The starting design is a nanobody (VHH) that rests its framework face and its CDR2 and CDR3 loops against a helical portion of serine/threonine-protein phosphatase 5 from flowering plants (Mesangiospermae). All structures and binding effects here are computed, and none was measured.

Target sequence: MGDSSNSNVQKAEELKLRANDAFKANKFSQAVELYDQAIDLNGSNAVYWANRAFAHTKLEEYGSAVQDATKAIEIDPKYSKGYYRRGAAYLAMGKFKEALKDFQQVSGL

Starting nanobody: DVQLQESGGGLVQAGGSLRLSCAASGSTSGIHAMGWWRQAPGKEREFVARIRSDGRISLADSVKGRFTISIDSAENTLALQMNRLKPEDTAVYYCFATEGGTYWGQGTQVTVSS

The predicted pose of the binder on its target:
């Protein structure tokens, strides 16, 4: 996509809002696909990755949720939702030490 | 740092086929998805296809059954096989790769004449 990065950012935000609507309607697979498209257009937005992590958690896809939350943290180490989403996924997997470490990061932020 | 180089675009008659290629080079080990978006003149860009590092594939409804996406990991080459092309498929096709950010190719023109 040539040099139209501002229009990509705006379209990514629109896709994220549509994904949020699908999520609220419990259409989690649809939400993941829309977050996928938002990330295609703007892969450096931690919110999109953290939101997709949450959608993956709702689908009980905890490995994918951990991967996405980890990317959100890598992009913005101060974005507390990244740690919260990874901690929640770890907790659902029974990985209590890992979950605790992430939840402690949330409180320290 | 990922560099993407597209090839294979051109002019084709409706009903015909084209194969687009996208060569990835640089620091490619962190890529977890590659694919194609397209943009026709005066229209918003449109998702076409994605392949993820775990092998899962997504296709836009408008191309399902006609387009196939694949990757040759030995050559770091993404391919889009486009069959039964329609004039509506006319667009600039952009290869992309994602990791922490998104890398884009320069685009290759596909023109389908009726």
């Amino acid at each position: 996509m040539g040099d139209s990065s501002n229009s990509n950012v705006q379209k990514a935000e629109e896709l994220k809002l549509r994904a949020n609507d699908a999520f609220k309607a419990n259409k989690f697979s649809q939400a993941v696909e829309l977050y996928d498209q938002a990330i295609d257009l703007n892969g450096s937005n931690a919110v999109y990755w953290a939101n997709r992590a949450f959608a993956h958690t709702k689908l009980e896809e905890y490995g994918s949720a951990v991967q996405d939350a980890t990317k959100a943290i890598e992009i913005d180490p101060k974005y507390s939702k990244g740690y919260y989403r990874r901690g929640a996924a770890y907790l659902a997997m029974g990985k209590f030490k890992e979950a605790l470490k992430d939840f402690q990061q949330v409180s320290g932020l | 740092d990922v560099q993407l180089q597209e090839s294979g675009g051109g002019l084709v008659q409706a009903g015909g086929s084209l194969r687009l290629s996208c060569a990835a080079s640089g620091s490619t080990s962190g890529i977890h998805a590659m694919g194609w978006w397209r943009q026709a003149p005066g229209k918003e860009r449109e998702f076409v296809a994605r392949i993820r590092s775990d092998g899962r594939i997504s296709l836009a409804d408008s191309v399902k059954g006609r387009f196939t996406i694949s990757i040759d990991s030995a050559e770091n080459t993404l391919a889009l096989q486009m069959n039964r092309l329609k004039p509506e498929d006319t667009a600039v096709y952009y290869c992309f790769a994602t990791e922490g950010g998104t890398y884009w190719g320069q685009g290759t023109q596909v023109t389908v004449s009726s």

Numbering is sequential along each chain, without an antibody scheme. The interface centers on the target's Asp36 and Asp40. In CDR2, Arg50 forms salt bridges with both, and Arg52 with Asp36. The nanobody's Trp37, Phe47, Phe96 and Trp104 cover target Gln37, Asp40 and Leu41, while its Thr102 hydrogen-bonds to the target backbone and its Glu44 pairs with target Lys11.

## Mutant 1: position 50

The mutation arginine 50 to lysine replaces the side chain bridging target Asp36 and Asp40. Predicted binding is much weaker. Lysine keeps both salt bridges but lies near the like charge of target Arg52. Positive charge alone seems insufficient, perhaps because arginine's flat, branched tip offers more hydrogen bonds.

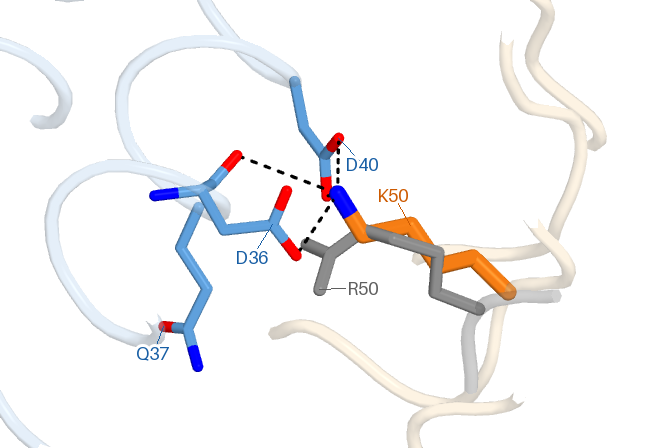
Arginine 50 (gray) to lysine (orange), with target Asp36, Gln37 and Asp40 in blue. Throughout, dashed lines are the polar contacts of just the one model drawn; a bond that most other predictions lack is treated as absent in the text.

## Mutant 2: positions 56 and 96

This mutant combines arginine 56 to threonine with phenylalanine 96 to tyrosine. The arginine grazes target Glu61 and Ser64, and the phenylalanine lies against target Asp40. Predicted binding is about the same, so neither is kept. Thr56 has no lasting contact, while Tyr96 adds a hydrogen bond to target Asp40, and others appear elsewhere with target His56 and Ser44. Extra hydrogen bonds need not bring a net gain.

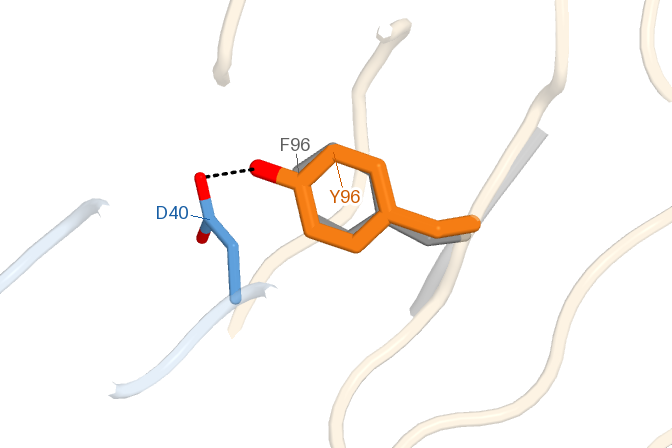
Phenylalanine 96 to tyrosine, beside target Asp40.

## Mutant 3: positions 50 and 100

Arginine 50 to lysine, at the target's aspartate pair, now comes with glycine 100 to valine, which sits at the fringe of target Gly43, Ser44 and Ile75. The mutant is a far poorer predicted binder. It has no reliable modelled position, and the lysine could explain the loss by itself.

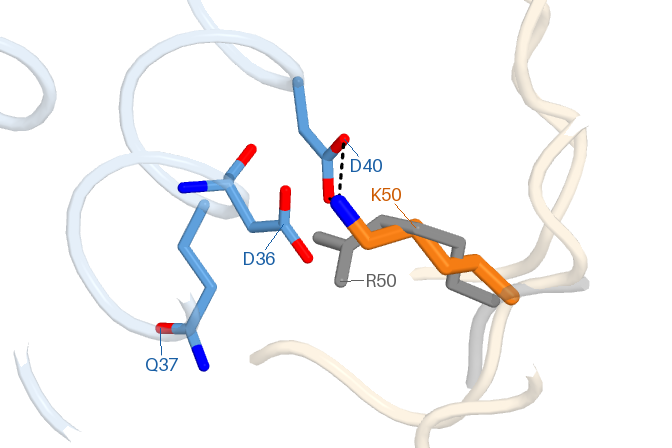
Arginine 50 to lysine, with target Asp36, Gln37 and Asp40.

## Mutant 4: position 50

Arginine 50 to tyrosine offers target Asp36 and Asp40 an aromatic ring in place of their charged partner. This is expected to reduce affinity sharply. The resulting contacts are uncertain, but a neutral side chain cannot supply the salt bridges.

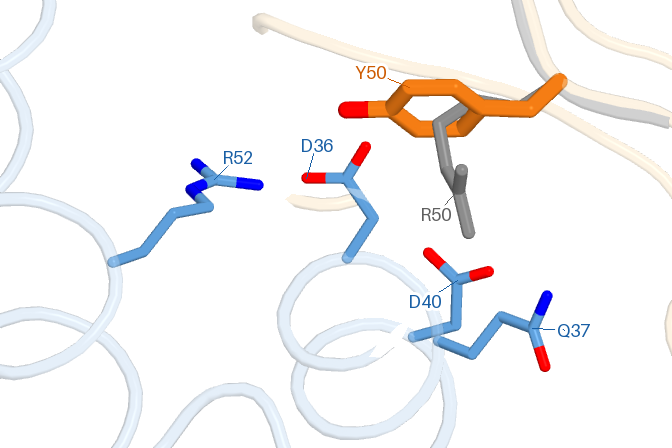
Arginine 50 to tyrosine, overlaid on the earlier pose near target Asp36, Asp40 and Arg52.

## Mutant 5: positions 50 and 100

Arginine 50 to glutamine, facing the target aspartates, is paired with glycine 100 to phenylalanine, near target Gly43, Ser44 and Ile75. Predicted binding is far weaker. No dependable complex emerges. The missing charge is a plausible cause, though the added ring may also matter.

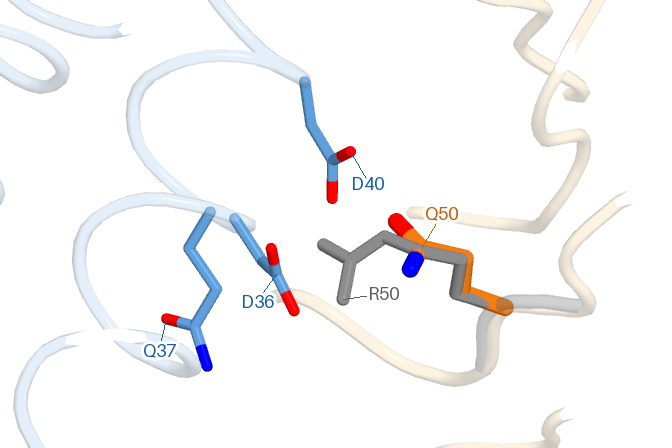
Arginine 50 to glutamine, overlaid on the earlier pose with target Asp36, Gln37 and Asp40.

## Mutant 6: position 32

In CDR1, histidine 32 to tyrosine changes a residue that only brushes target Lys71. The mutant is a better predicted binder and becomes the best design so far. Tyr32 rests against target Trp49 and Lys71, and the nanobody's Arg52 gains a hydrogen bond to target His56. The longer side chain probably reaches surface that histidine leaves uncovered.

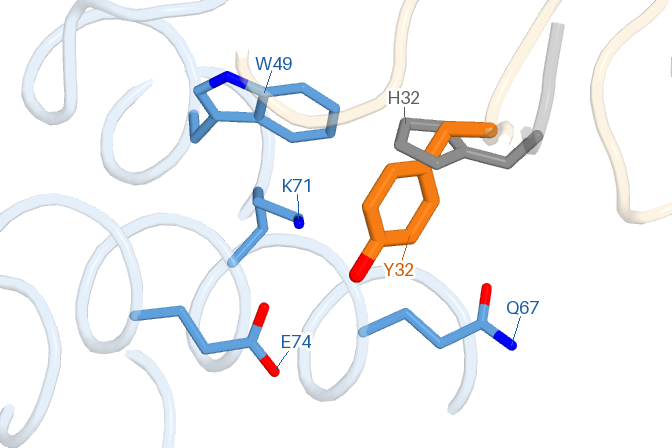
Histidine 32 to tyrosine, with target Trp49, Gln67, Lys71 and Glu74.

## Mutant 7: position 52

With Tyr32 in place, arginine 52 to tyrosine alters a residue that bonds to target Asp36 and His56 but sits near the target's own Arg52. The mutation is predicted to weaken binding and is dropped. Tyrosine offers target Asp36 only a hydrogen bond, and contacts with target Lys71, Glu33 and Glu61 disappear elsewhere. The salt bridge seems to be worth more than relief from the nearby like charge.

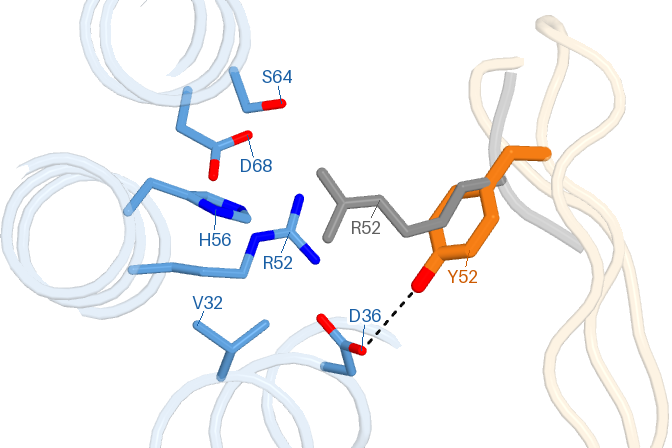
Arginine 52 to tyrosine, among target Asp36, Arg52 and His56.

## Mutant 8: positions 32 and 100

Tyrosine 32 to glutamine comes with glycine 100 to arginine. The tyrosine lies on target Trp49 and Lys71, and the glycine shares a backbone hydrogen bond with target Ser44. The pair is expected to enhance affinity, and both are carried forward in the best design so far. Gln32 keeps the same packing partners, Arg100 hydrogen-bonds to the backbone of target Glu74, and the nanobody's Thr98 settles against target Ile39. The wider CDR3 contact may help, but neither mutation can be credited separately.

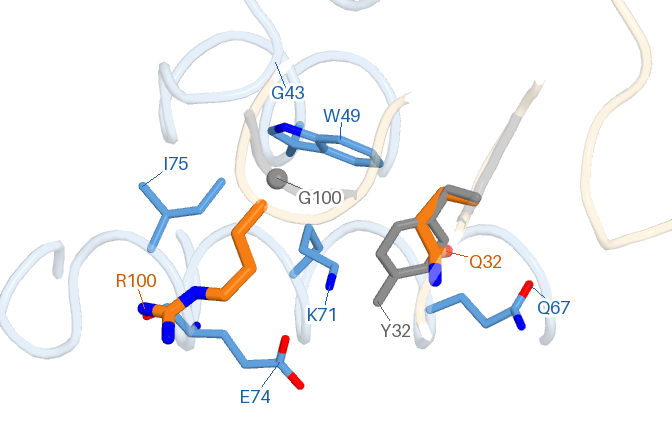
Tyrosine 32 to glutamine and glycine 100 to arginine, with target Trp49, Lys71 and Glu74.

## Mutant 9: positions 50 and 96

The mutations are arginine 50 to isoleucine and phenylalanine 96 to lysine. The arginine now bridges target Glu33 as well as Asp36 and Asp40, and the phenylalanine covers that same Asp40. Predicted binding is much weaker. The mutant cannot be placed reliably, plausibly because the acidic patch loses both its central partner and part of its aromatic cover.

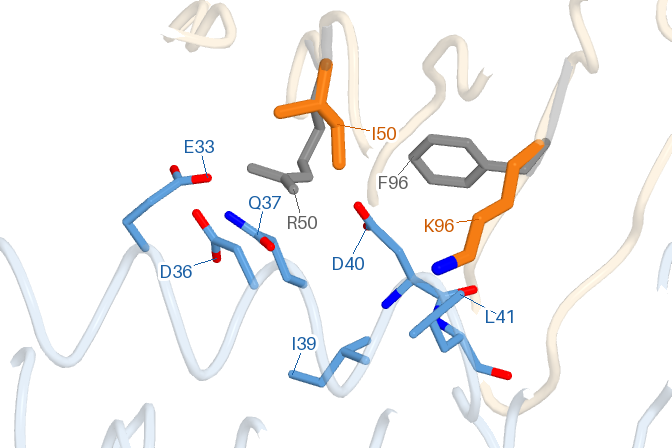
Arginine 50 to isoleucine and phenylalanine 96 to lysine, overlaid on the earlier pose with target Glu33, Asp36 and Asp40.

## Mutant 10: positions 101 and 102

Glycine 101 to asparagine accompanies threonine 102 to asparagine. The glycine skims target Gly43 and Ser44, while the threonine bonds to the backbone of target Ile39, Asp40 and Gly43. This is a far poorer predicted binder. Asn102 keeps those bonds but shifts its packing from target Asp40 to Asn42, and Asn101 finds no stable partner. The nanobody's Arg50 loses target Glu33 and its Thr98 loses target Ile39, suggesting a disturbance beyond the mutated residues.

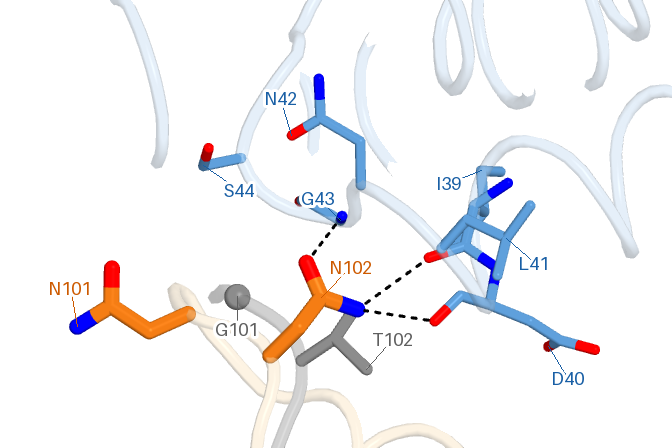
Glycine 101 and threonine 102 to asparagine, along target Ile39 through Ser44.

## Mutant 11: position 52

Arginine 52 to aspartate reverses the charge of a residue bonded to target Asp36 and His56. It is predicted to weaken binding greatly. There is no trustworthy structure, but repulsion from target Asp36 may outweigh any attraction to target Arg52.

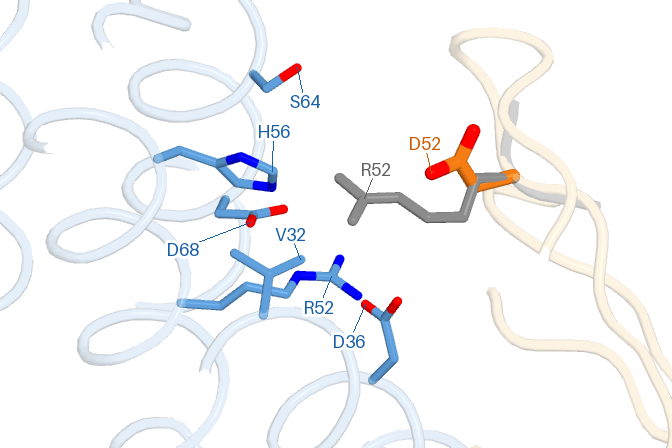
Arginine 52 to aspartate, overlaid on the earlier pose with target Asp36, Arg52 and His56.

## Mutant 12: positions 50 and 99

Arginine 50 to tyrosine, at the three target acids, is joined by glutamate 99 to aspartate, which shortens a side chain lightly touching target Trp49 and Lys71. Predicted binding is far weaker. The arrangement is unresolved, though the earlier tyrosine mutant suggests that losing Arg50 is explanation enough.

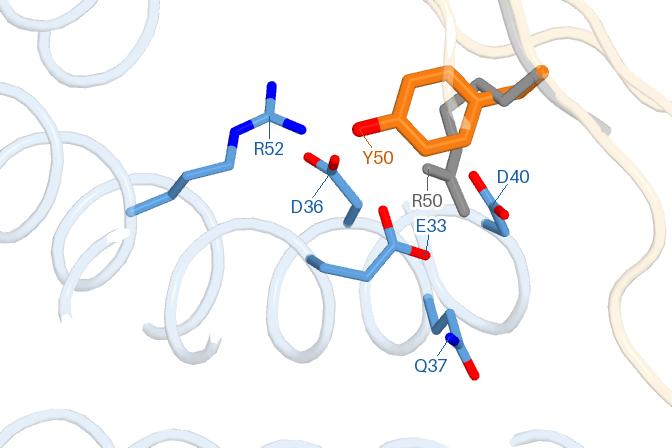
Arginine 50 to tyrosine, overlaid on the earlier pose with target Glu33, Asp36, Asp40 and Arg52.

## Mutant 13: positions 99 and 101

Glutamate 99 to phenylalanine and glycine 101 to arginine enlarge two CDR3 residues. The first grazes target Trp49 and Lys71, the second target Gly43 and Ser44. Together they are expected to reduce affinity substantially. No clear binding mode results, and the sparse original contacts do not explain why.

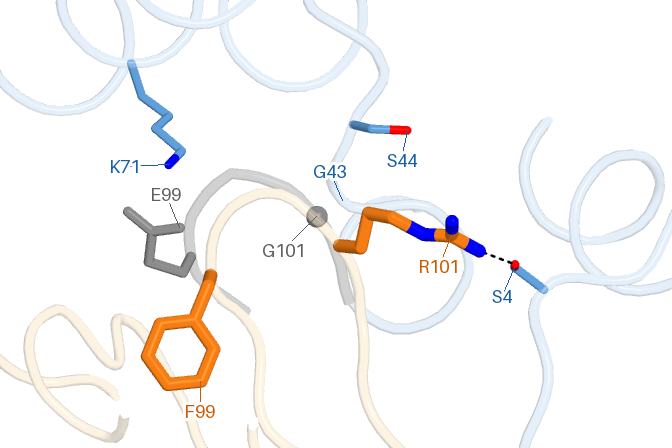
Glutamate 99 to phenylalanine and glycine 101 to arginine, with target Gly43, Ser44 and Lys71.

## Mutant 14: position 50

Arginine 50 to tyrosine is made alone in the best design so far, replacing the partner of target Glu33, Asp36 and Asp40. Predicted binding is again much weaker. The nanobody has no dependable placement, so Gln32 and Arg100 apparently cannot make up for the lost salt bridges.

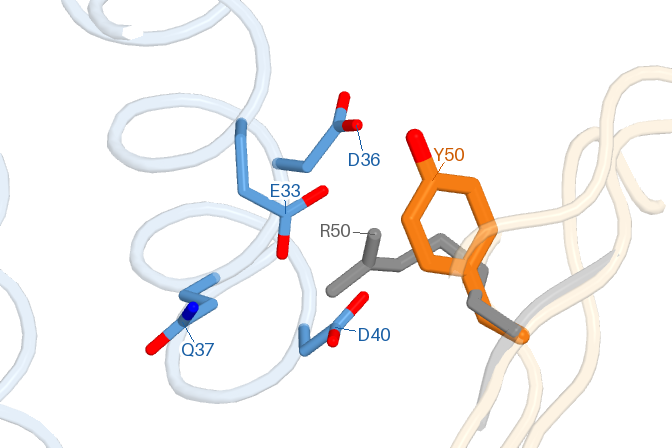
Arginine 50 to tyrosine, overlaid on the earlier pose beside target Glu33, Asp36, Gln37 and Asp40.

## Mutant 15: positions 50 and 58

Arginine 50 to lysine is combined with serine 58 to asparagine. Both original residues engage target Glu33, and the arginine also holds the two target aspartates. The mutant is a much poorer predicted binder. Lys50 bridges only the aspartates, Asn58 makes no lasting contact, and contacts with target His56, Glu61 and Ile39 are lost elsewhere. Releasing target Glu33 may loosen CDR2, although lysine also fares badly in the starting design, which lacks that bridge.

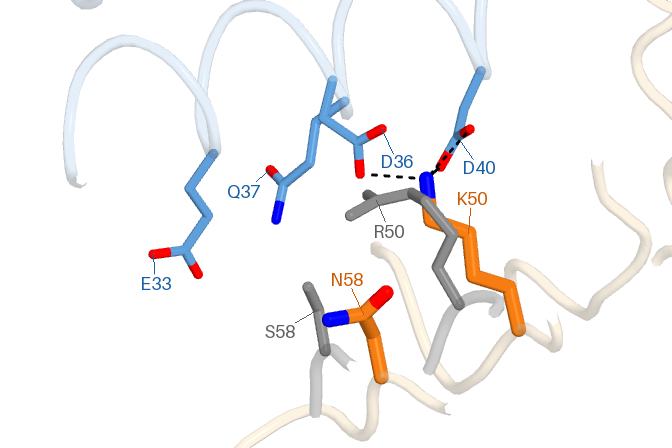
Arginine 50 to lysine and serine 58 to asparagine, with target Glu33, Asp36 and Asp40.

## Mutant 16: positions 96 and 99

Phenylalanine 96 to leucine changes the ring over target Asp40, and glutamate 99 to tyrosine changes a residue bordering target Trp49 and Lys71. The pair is predicted to weaken binding severely. Without a reliable structure the cause is open, with lost packing and an altered CDR3 shape both possible.

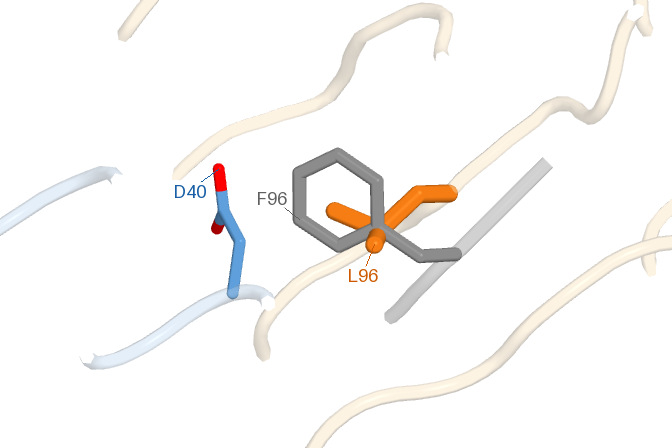
Phenylalanine 96 to leucine, beside target Asp40.

## Mutant 17: position 56

Arginine 56 to lysine replaces a residue that now forms a salt bridge with target Glu61. Predicted binding is essentially unchanged, and arginine stays. Lysine pairs with target Asp36 instead, so one salt bridge may stand in for the other.

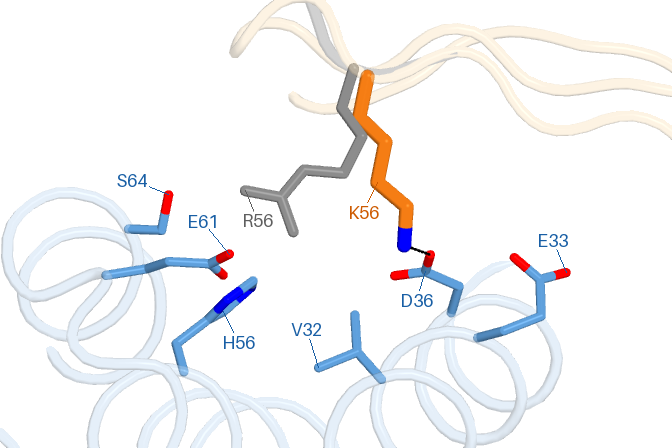
Arginine 56 to lysine, with target Asp36, Glu61 and Ser64.

## Mutant 18: positions 32 and 99

Glutamine 32 to asparagine and glutamate 99 to valine shorten two neighbors of target Trp49 and Lys71, which the glutamine rests on and the glutamate only brushes. Predicted binding is far weaker. Asn32 lies against target Asp40 instead, and Val99 has no consistent contact. This suggests that the nanobody has shifted, and either mutation could be responsible.

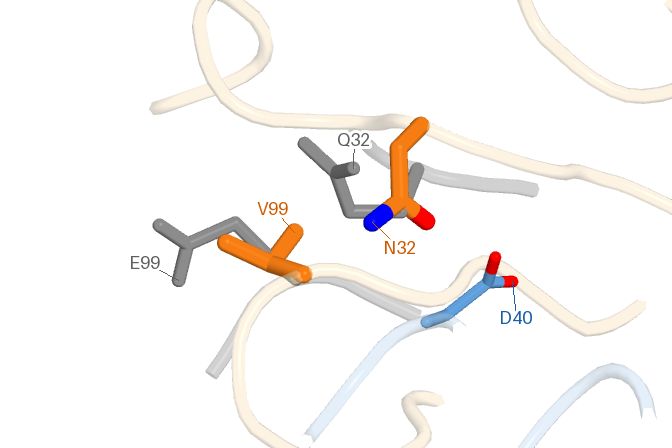
Glutamine 32 to asparagine and glutamate 99 to valine, with target Asp40 and the earlier nanobody overlaid on the new pose.

## What this target wants

The best design overall is mutant 8, a far better predicted binder than the start, with a confidently modelled interface. Its net changes are histidine 32 to glutamine and glycine 100 to arginine.

Final nanobody: DVQLQESGGGLVQAGGSLRLSCAASGSTSGIQAMGWWRQAPGKEREFVARIRSDGRISLADSVKGRFTISIDSAENTLALQMNRLKPEDTAVYYCFATERGTYWGQGTQVTVSS

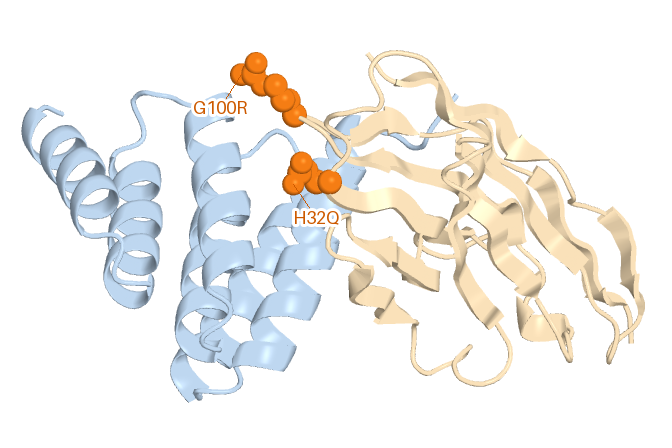
The final complex, with the target pale blue, the nanobody pale orange and the changed side chains, Gln32 and Arg100, as orange spheres.

Above all, the predictions favor arginine at nanobody position 50, facing target Glu33, Asp36 and Asp40, supported by a second arginine at 52. Around this charged center, the nanobody's aromatic Trp37, Phe47, Phe96 and Trp104 provide packing and its Thr102 holds the target backbone, though none of these is tested alone. At the edge, the favored design has a side chain at 32 long enough to reach target Trp49 and Lys71, as glutamine and tyrosine do, and an arginine at 100 reaching target Glu74. Nanobody position 56 appears tolerant.

The predictions argue against replacing the nanobody's Arg50, even with lysine, and against removing or reversing the charge of its Arg52. They also favor leaving its Glu99, Gly101 and Thr102 alone, with less certainty, because those residues change only in double mutants.